# Varying a minibinder against leucyl/phenylalanyl-tRNA--protein transferase

The starting design is a 67-residue minibinder that lays two helices and a C-terminal tail against bacterial leucyl/phenylalanyl-tRNA--protein transferase.

Target sequence: MRGSIVFPDPRSADEDGLLCVGGDLKVDTLVSAYSQGIFPWPQEGLPLLWFSPPRRGVLDFSEVHWPKRFLRELKDPDYKITFNQAFAQVIQECAKTPRSHESGTWILPPIVGAYERFHKAGYAHSVECWREGRLVGGLYGVFVEGVFSGESMFHKESSTSKRCLHALVQKLSSQGLGWMDIQMVTPILETFGGKYISREEYLERLAKAHGNPVDITL

Starting design: MTRKEKNELILRQVIAFEAKAKRELAEFLASGSTKYADFYIGFYKYQIRLGKVLTRLIKANKFVYAN

Here is the predicted structure of the unmutated complex.
Amino acid sequence: MRGSIVFPDPRSADEDGLLCVGGDLKVDTLVSAYSQGIFPWPQEGLPLLWFSPPRRGVLDFSEVHWPKRFLRELKDPDYKITFNQAFAQVIQECAKTPRSHESGTWILPPIVGAYERFHKAGYAHSVECWREGRLVGGLYGVFVEGVFSGESMFHKESSTSKRCLHALVQKLSSQGLGWMDIQMVTPILETFGGKYISREEYLERLAKAHGNPVDITL
Amino acid sequence: MTRKEKNELILRQVIAFEAKAKRELAEFLASGSTKYADFYIGFYKYQIRLGKVLTRLIKANKFVYAN
């Protein structure tokens, strides 16, 4: 037995998106889940919960709107953006800072270790915003089989998570991606053009991405 | 472990999870804290709702296990 978890058909998830319970957060399990449009949501005191929501948030890069005021703020040379330089710090800040209105997650349970391993395996990625050598904003996400999924973000100064998101969208777009998964449309993501699509459309996008894989370098 | 045994085990965990969330909400409200109050109240209320959904699925025998 390889130890790989076999997920039910994502279309069988209930009306709230709950698909199944159990399994683990090993790299192979996470790859299998994300490739099928499934994501984990661990809760302290419960077994692992897995979701495939009937409405899935996405950000279509051709439809993204950046307010002119925000674009002007981006020119401030005091802020620097990097990729994959401080993944552990980024995910720890996301876990400490419950920002459901910003990140779309109510809880960031202690998944730090599992996603640090996912990062070392080359699937999870971070974006960092620095000012004067301090980490002042960031986000992390997952790239599996041609699909980028934004997981969570944090800010310590005005707009620093948004700076990370802008840099990510520009980088992914320049490398041939047309969209990313955001799971749910938070108020902040809605302002940038985030929208819901059906589970059926989401799974069609996955199949298309699998058939025409785009490599990215972050 | 049989499906019945798994369901009974998970149901006990879900009951404890929901009870803990209810206690934490009550303690937070009694504390008078305003720091991130909207987040914490929303967080505990969501956990209570999740416990109720899971209980309903288990009792209806609609709970699905990953293999």

Helix 1 rests on the target loop bearing Gln43, Leu46 and Pro47. Helix 2 meets the target's Trp41, Gln43, Leu49, Pro98 and Trp106, and the tail forms backbone hydrogen bonds with a target strand at Val21. All structures and outcomes here are computed, and none has been confirmed by experiment. Each candidate is made from, and compared with, the current lead, initially the starting design.

## 1. Ile10Phe

The binder's Ile10, in helix 1, rests against the target's Pro47. With phenylalanine here, the candidate ranks far higher and becomes the current lead. The ring keeps that contact and reaches the target's Val21 and Leu49, probably filling a hydrophobic patch more completely.

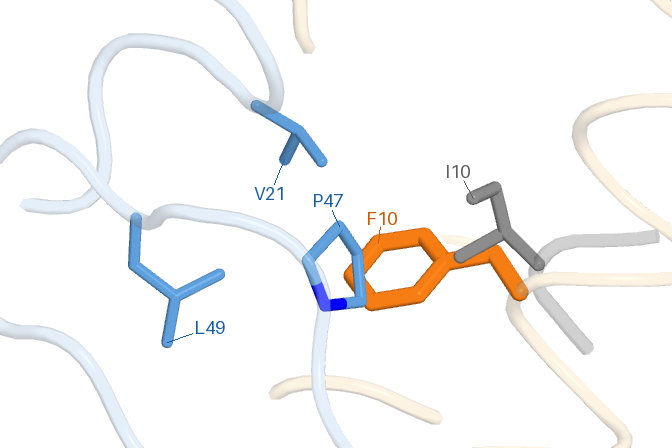
Ile10Phe, with the old side chain gray, the new one orange, and the target's Val21, Pro47 and Leu49 blue. These views use one predicted model apiece and draw its polar contacts as dashes; only those that persist from model to model count as bonds in the text.

## 2. Phe43Tyr and Phe63Trp

The binder's Phe43, in helix 2, has no consistent partner, while Phe63 in the tail touches the target's Val21. The pair is predicted to weaken binding and is dropped. Tyr43 meets the target's Trp41 and Arg99, Trp63 stays on Val21, and the binder shifts. Either change could be responsible.

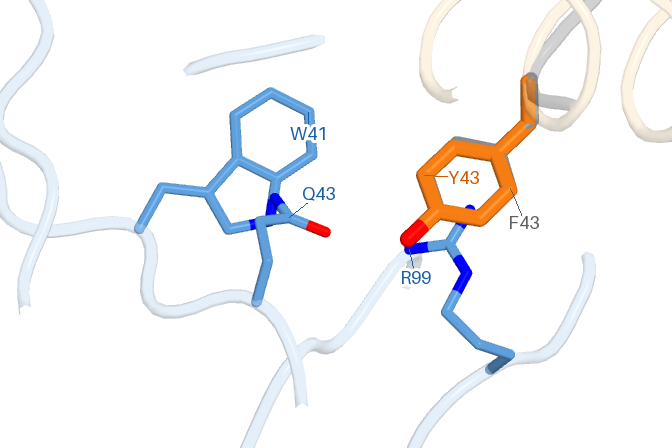
Phe43Tyr near the target's Trp41, Gln43 and Arg99, with the old binder overlaid on the new pose.

## 3. Phe10Trp and Leu50Val

The binder's Phe10 spans the target's Val21, Pro47 and Leu49; Leu50, in helix 2, touches the target's Gln43. This candidate ranks far lower. The binder moves, Trp10 retains only Pro47, and Val50 just grazes Leu49. Tryptophan may be too bulky or valine too short, but their effects are not separated.

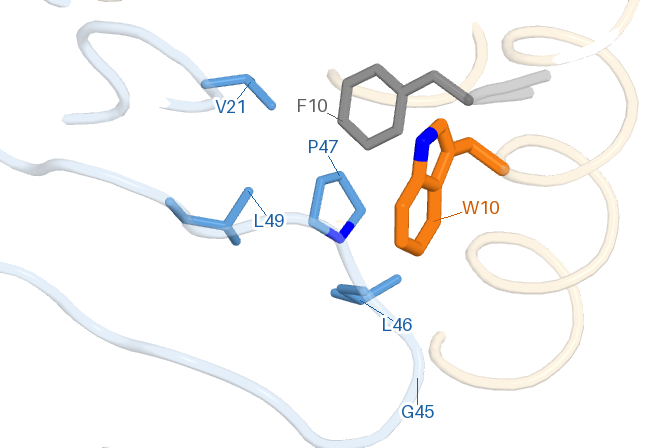
Phe10Trp among the target's Val21, Gly45, Leu46, Pro47 and Leu49.

## 4. Phe17Arg

Phe17 of helix 1 lies against the target's Gln43 and Leu46. Predicted binding is weaker with arginine, although it keeps both contacts and hydrogen-bonds to the target's Gln43 and Glu44 backbone. Those bonds may not repay the cost of stripping water from a charged side chain.

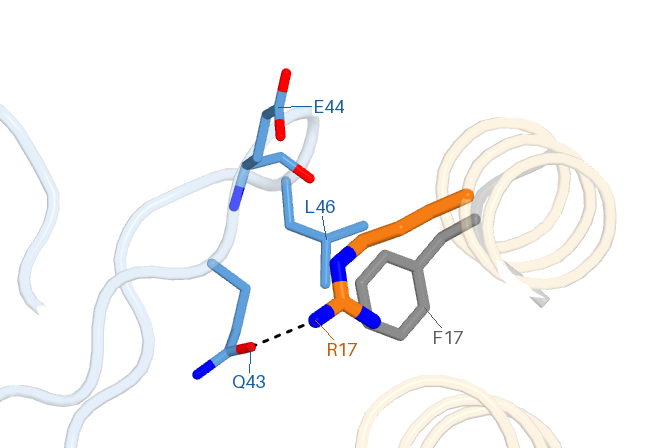
Phe17Arg beside the target's Gln43, Glu44 and Leu46.

## 5. Tyr36Asp and Ala66Leu

Tyr36, in the loop between the binder's helices, brushes the target's Arg99. The tail's Ala66 touches the target's Ile5 and Gly22 and pairs with its Val21 backbone. Together the changes rank higher, and both enter the current lead. Leu66 keeps those interactions and adds the target's Phe7, Cys20, Gly23 and Trp50, whereas Asp36 hardly engages. Filling a hydrophobic pocket is a plausible explanation, though neither change is tested alone.

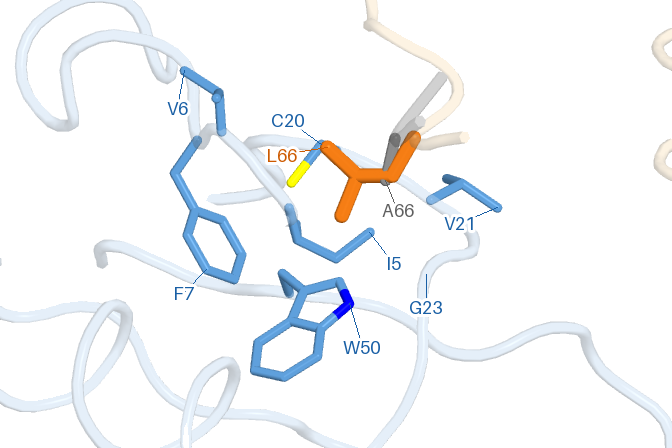
Ala66Leu among the target's Ile5, Val6, Phe7, Cys20, Val21, Gly23 and Trp50.

## 6. Phe10Asp

The binder's Phe10 covers the target's Val21, Pro47 and Leu49. Aspartate is predicted to be strongly deleterious. Of these contacts only Pro47 remains, and the binder repositions, probably because a short, charged side chain suits this nonpolar patch poorly.

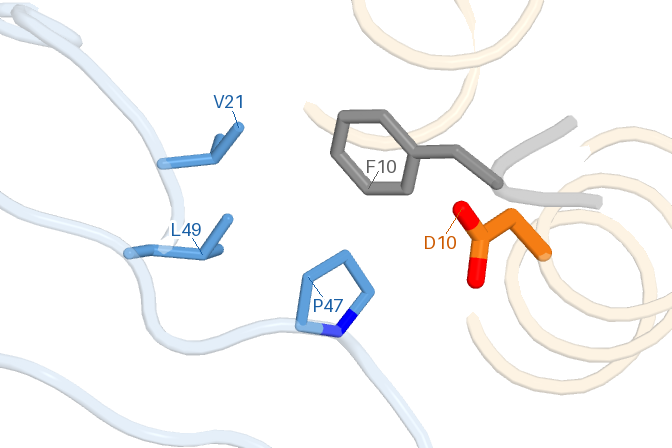
Phe10Asp facing the target's Val21, Pro47 and Leu49.

## 7. Tyr40Leu and Phe43Lys

In helix 2, Tyr40 touches the target's Pro98 and Phe43 the target's Trp106. The ranking hardly moves, so the current lead stays. Leu40 has no lasting contact, while Lys43 still meets Trp106, suggesting that neither binder ring is essential.

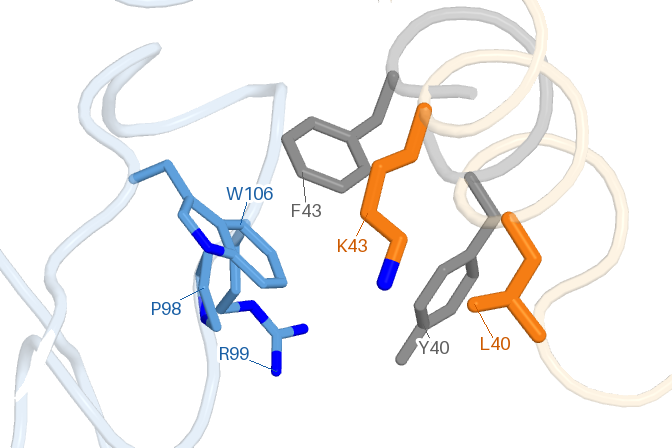
Tyr40Leu and Phe43Lys near the target's Pro98, Arg99 and Trp106.

## 8. Tyr40Leu

The binder's Tyr40, against the target's Pro98, now changes alone. The change is predicted to be neutral. Leucine touches the target's Arg99 instead, so the precise contact with this loop seems to matter little.

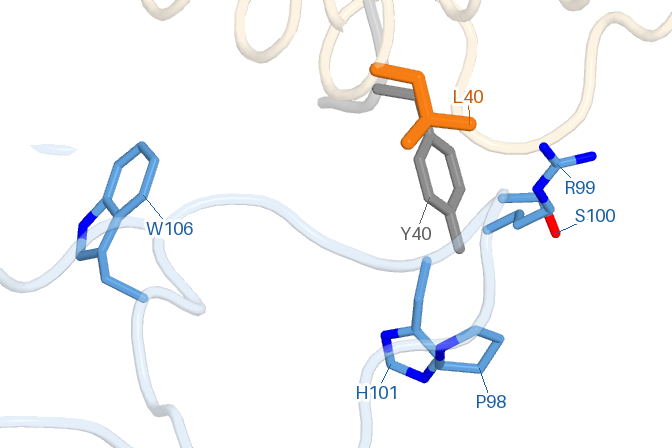
Tyr40Leu beside the target's Pro98 to His101 and Trp106.

## 9. Gln13Val

Gln13 of helix 1 skims the target's Gly45, Leu46 and Pro47. Valine ranks worse, even though it settles against Leu46. The contacts do not explain the loss.

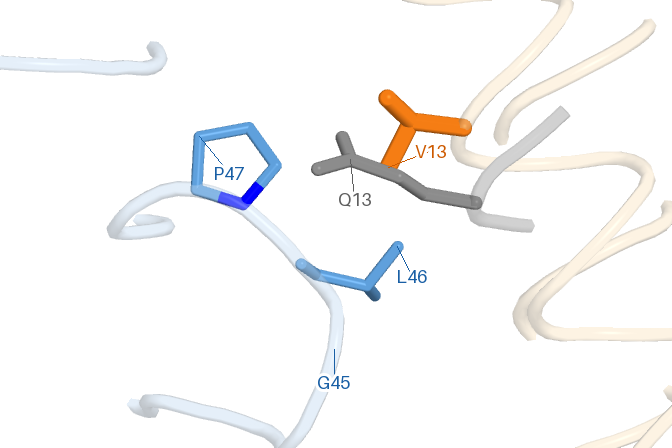
Gln13Val alongside the target's Gly45, Leu46 and Pro47.

## 10. Phe39Ser and Tyr40Val

In helix 2, Phe39 meets the target's Pro98, His101 and Trp106, and Tyr40 shares Pro98. Predicted binding is about the same after both changes. Ser39 hydrogen-bonds to the target's Ser100 backbone, and Val40 disengages. Either the new bond compensates or the rings contribute little.

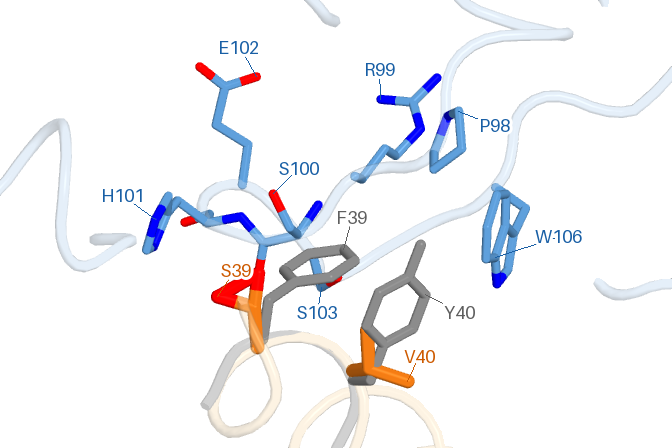
Phe39Ser and Tyr40Val near the target's Pro98 to Ser103 and Trp106.

## 11. Phe39Tyr

This change adds a hydroxyl to the binder's Phe39, which contacts the target's Pro98, His101 and Trp106. The candidate ranks about level with the current lead. Tyrosine keeps Pro98 and Trp106, consistent with a tolerant position.

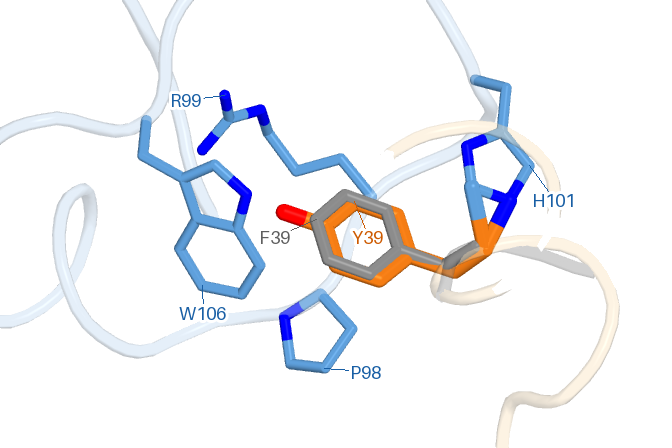
Phe39Tyr near the target's Pro98, Arg99, His101 and Trp106, with the old binder overlaid on the new pose.

## 12. Tyr46His

Tyr46 of helix 2 hydrogen-bonds to the target's Trp41. Histidine is predicted to be neutral. It leans on Trp41 without that bond, which therefore appears dispensable.

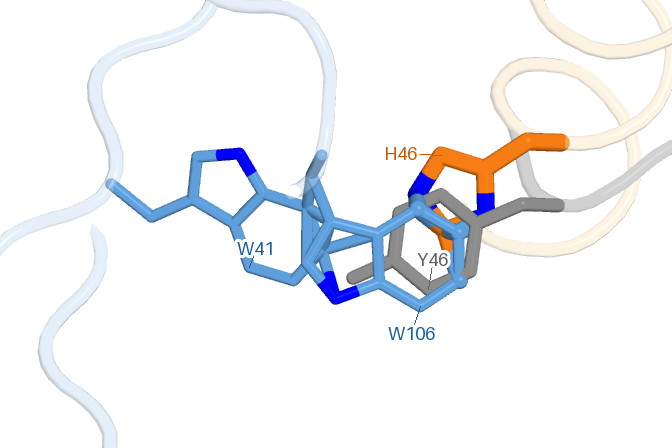
Tyr46His with the target's Trp41 and Trp106.

## 13. Phe43Lys and Val64Ile

The binder's Phe43 touches the target's Trp106; the tail's Val64 touches the target's Pro8 and pairs with its Val21 backbone. The ranking is essentially unchanged. These interactions persist, and Ile64 also reaches the target's Cys20, apparently to little effect.

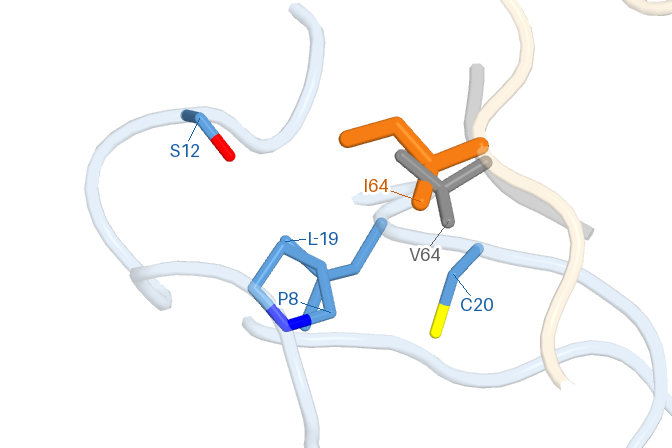
Val64Ile near the target's Pro8, Ser12, Leu19 and Cys20.

## 14. Gln13Trp and Leu54Tyr

The binder's Gln13 lightly contacts the target's Gly45, Leu46 and Pro47, while Leu54 of helix 2 grazes the target's Leu18, Leu46 and Leu49. Predicted binding is much weaker. Trp13 presses on the same loop, Tyr54 meets Leu18, and the binder is displaced, perhaps by the added bulk.

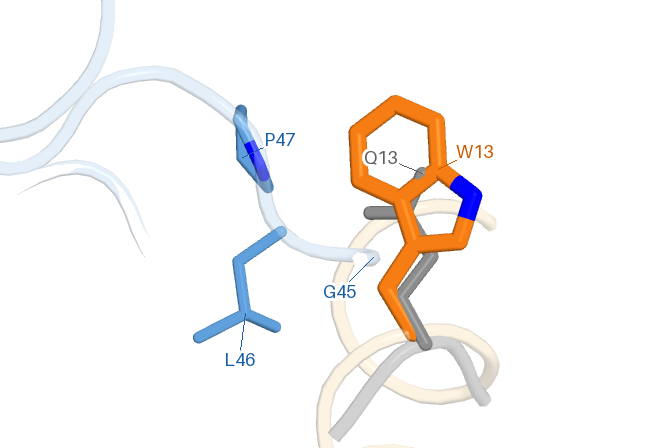
Gln13Trp beside the target's Gly45, Leu46 and Pro47.

## 15. Val53Ile and Asn67Gln

Val53 of helix 2 sits against the target's Asp16, and the binder's terminal Asn67 scarcely reaches the target's Ile5. Lengthening both is predicted to be neutral. Ile53 keeps Asp16 and Gln67 rests on Ile5, so these conservative changes seem easily accommodated.

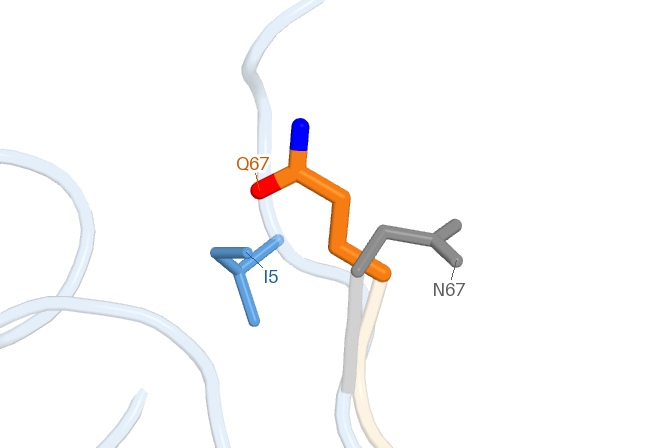
Asn67Gln next to the target's Ile5.

## 16. Phe63Ile

The tail's Phe63 lies on the target's Val21. Isoleucine is predicted to strengthen binding and joins the current lead. It touches the same residue, while elsewhere the binder's Gln47 gains a hydrogen bond to the target's Gln43. A compact side chain may seat better here than a ring, though the local contacts do not show why.

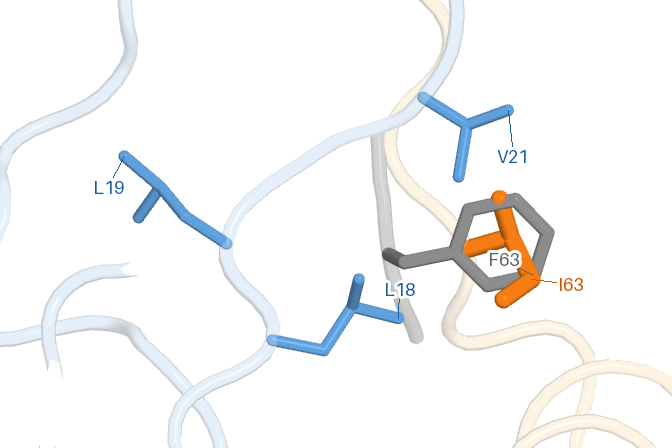
Phe63Ile beside the target's Leu18, Leu19 and Val21.

## 17. Leu54Tyr

In the current lead, Leu54 contacts the target's Leu18. Tyrosine alone ranks lower. It adds the target's Leu46 and Leu49, but the binder's Val53 and Leu57 lose contacts, and its Arg56 loses a salt bridge to the target's Asp16. The larger ring may pry this end of helix 2 away.

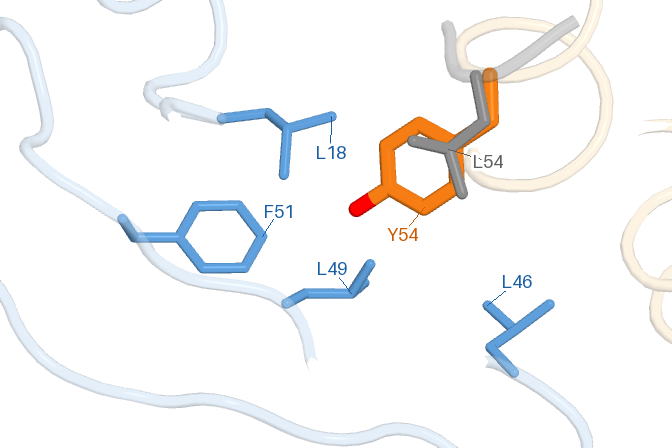
Leu54Tyr among the target's Leu18, Leu46, Leu49 and Phe51.

## 18. Tyr46Ile and Val64Ile

The binder's Tyr46 rests on the target's Trp41; the tail's Val64 touches the target's Cys20 and bonds to its Val21 backbone. This candidate ranks about the same and is not kept. Both isoleucines preserve those interactions, and Ile64 adds the target's Pro8. Position 46 apparently needs no ring.

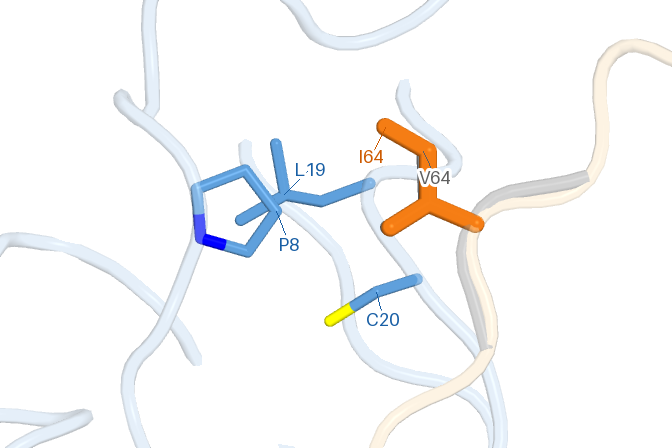
Val64Ile with the target's Pro8, Leu19 and Cys20.

## What the predictions favor

The best design overall is candidate 16, which carries Ile10Phe, Tyr36Asp, Phe63Ile and Ala66Leu. It ranks far higher than the start, and its interface is modelled with confidence.

Final design: MTRKEKNELFLRQVIAFEAKAKRELAEFLASGSTKDADFYIGFYKYQIRLGKVLTRLIKANKIVYLN

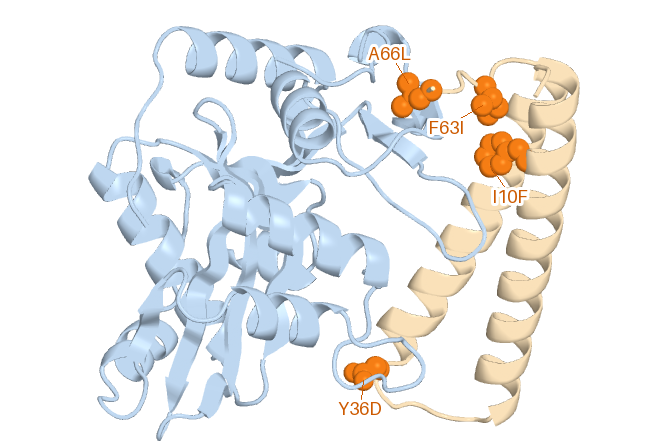
The final complex, with the target pale blue, the binder pale orange, and side chains that differ from the start as orange spheres.

The predictions favor well-fitted hydrophobic side chains around the target's Val21 and its Gln43 to Leu49 stretch. In helix 1, that means phenylalanine at positions 10 and 17. In the tail, it means isoleucine at 63 and probably leucine at 66, with the backbone at 64 and 66 bonded to the target's Val21.

Helix 2 supports this core with leucines at 50 and 54. Its Arg49 and Arg56, never varied, form salt bridges with the target's acidic Asp14 to Asp16 loop. Binder positions 39, 40, 46 and 64 tolerate the replacements tried.

The predictions disfavor aspartate at binder position 10, arginine at 17, valine in place of Gln13, and tyrosine at 54. Tryptophan at 10, 13 or 63 also appears only in lower-ranked candidates, though always with a second change. In these models, the target prefers side chains that fill its nonpolar patches while leaving the rest of the binder seated.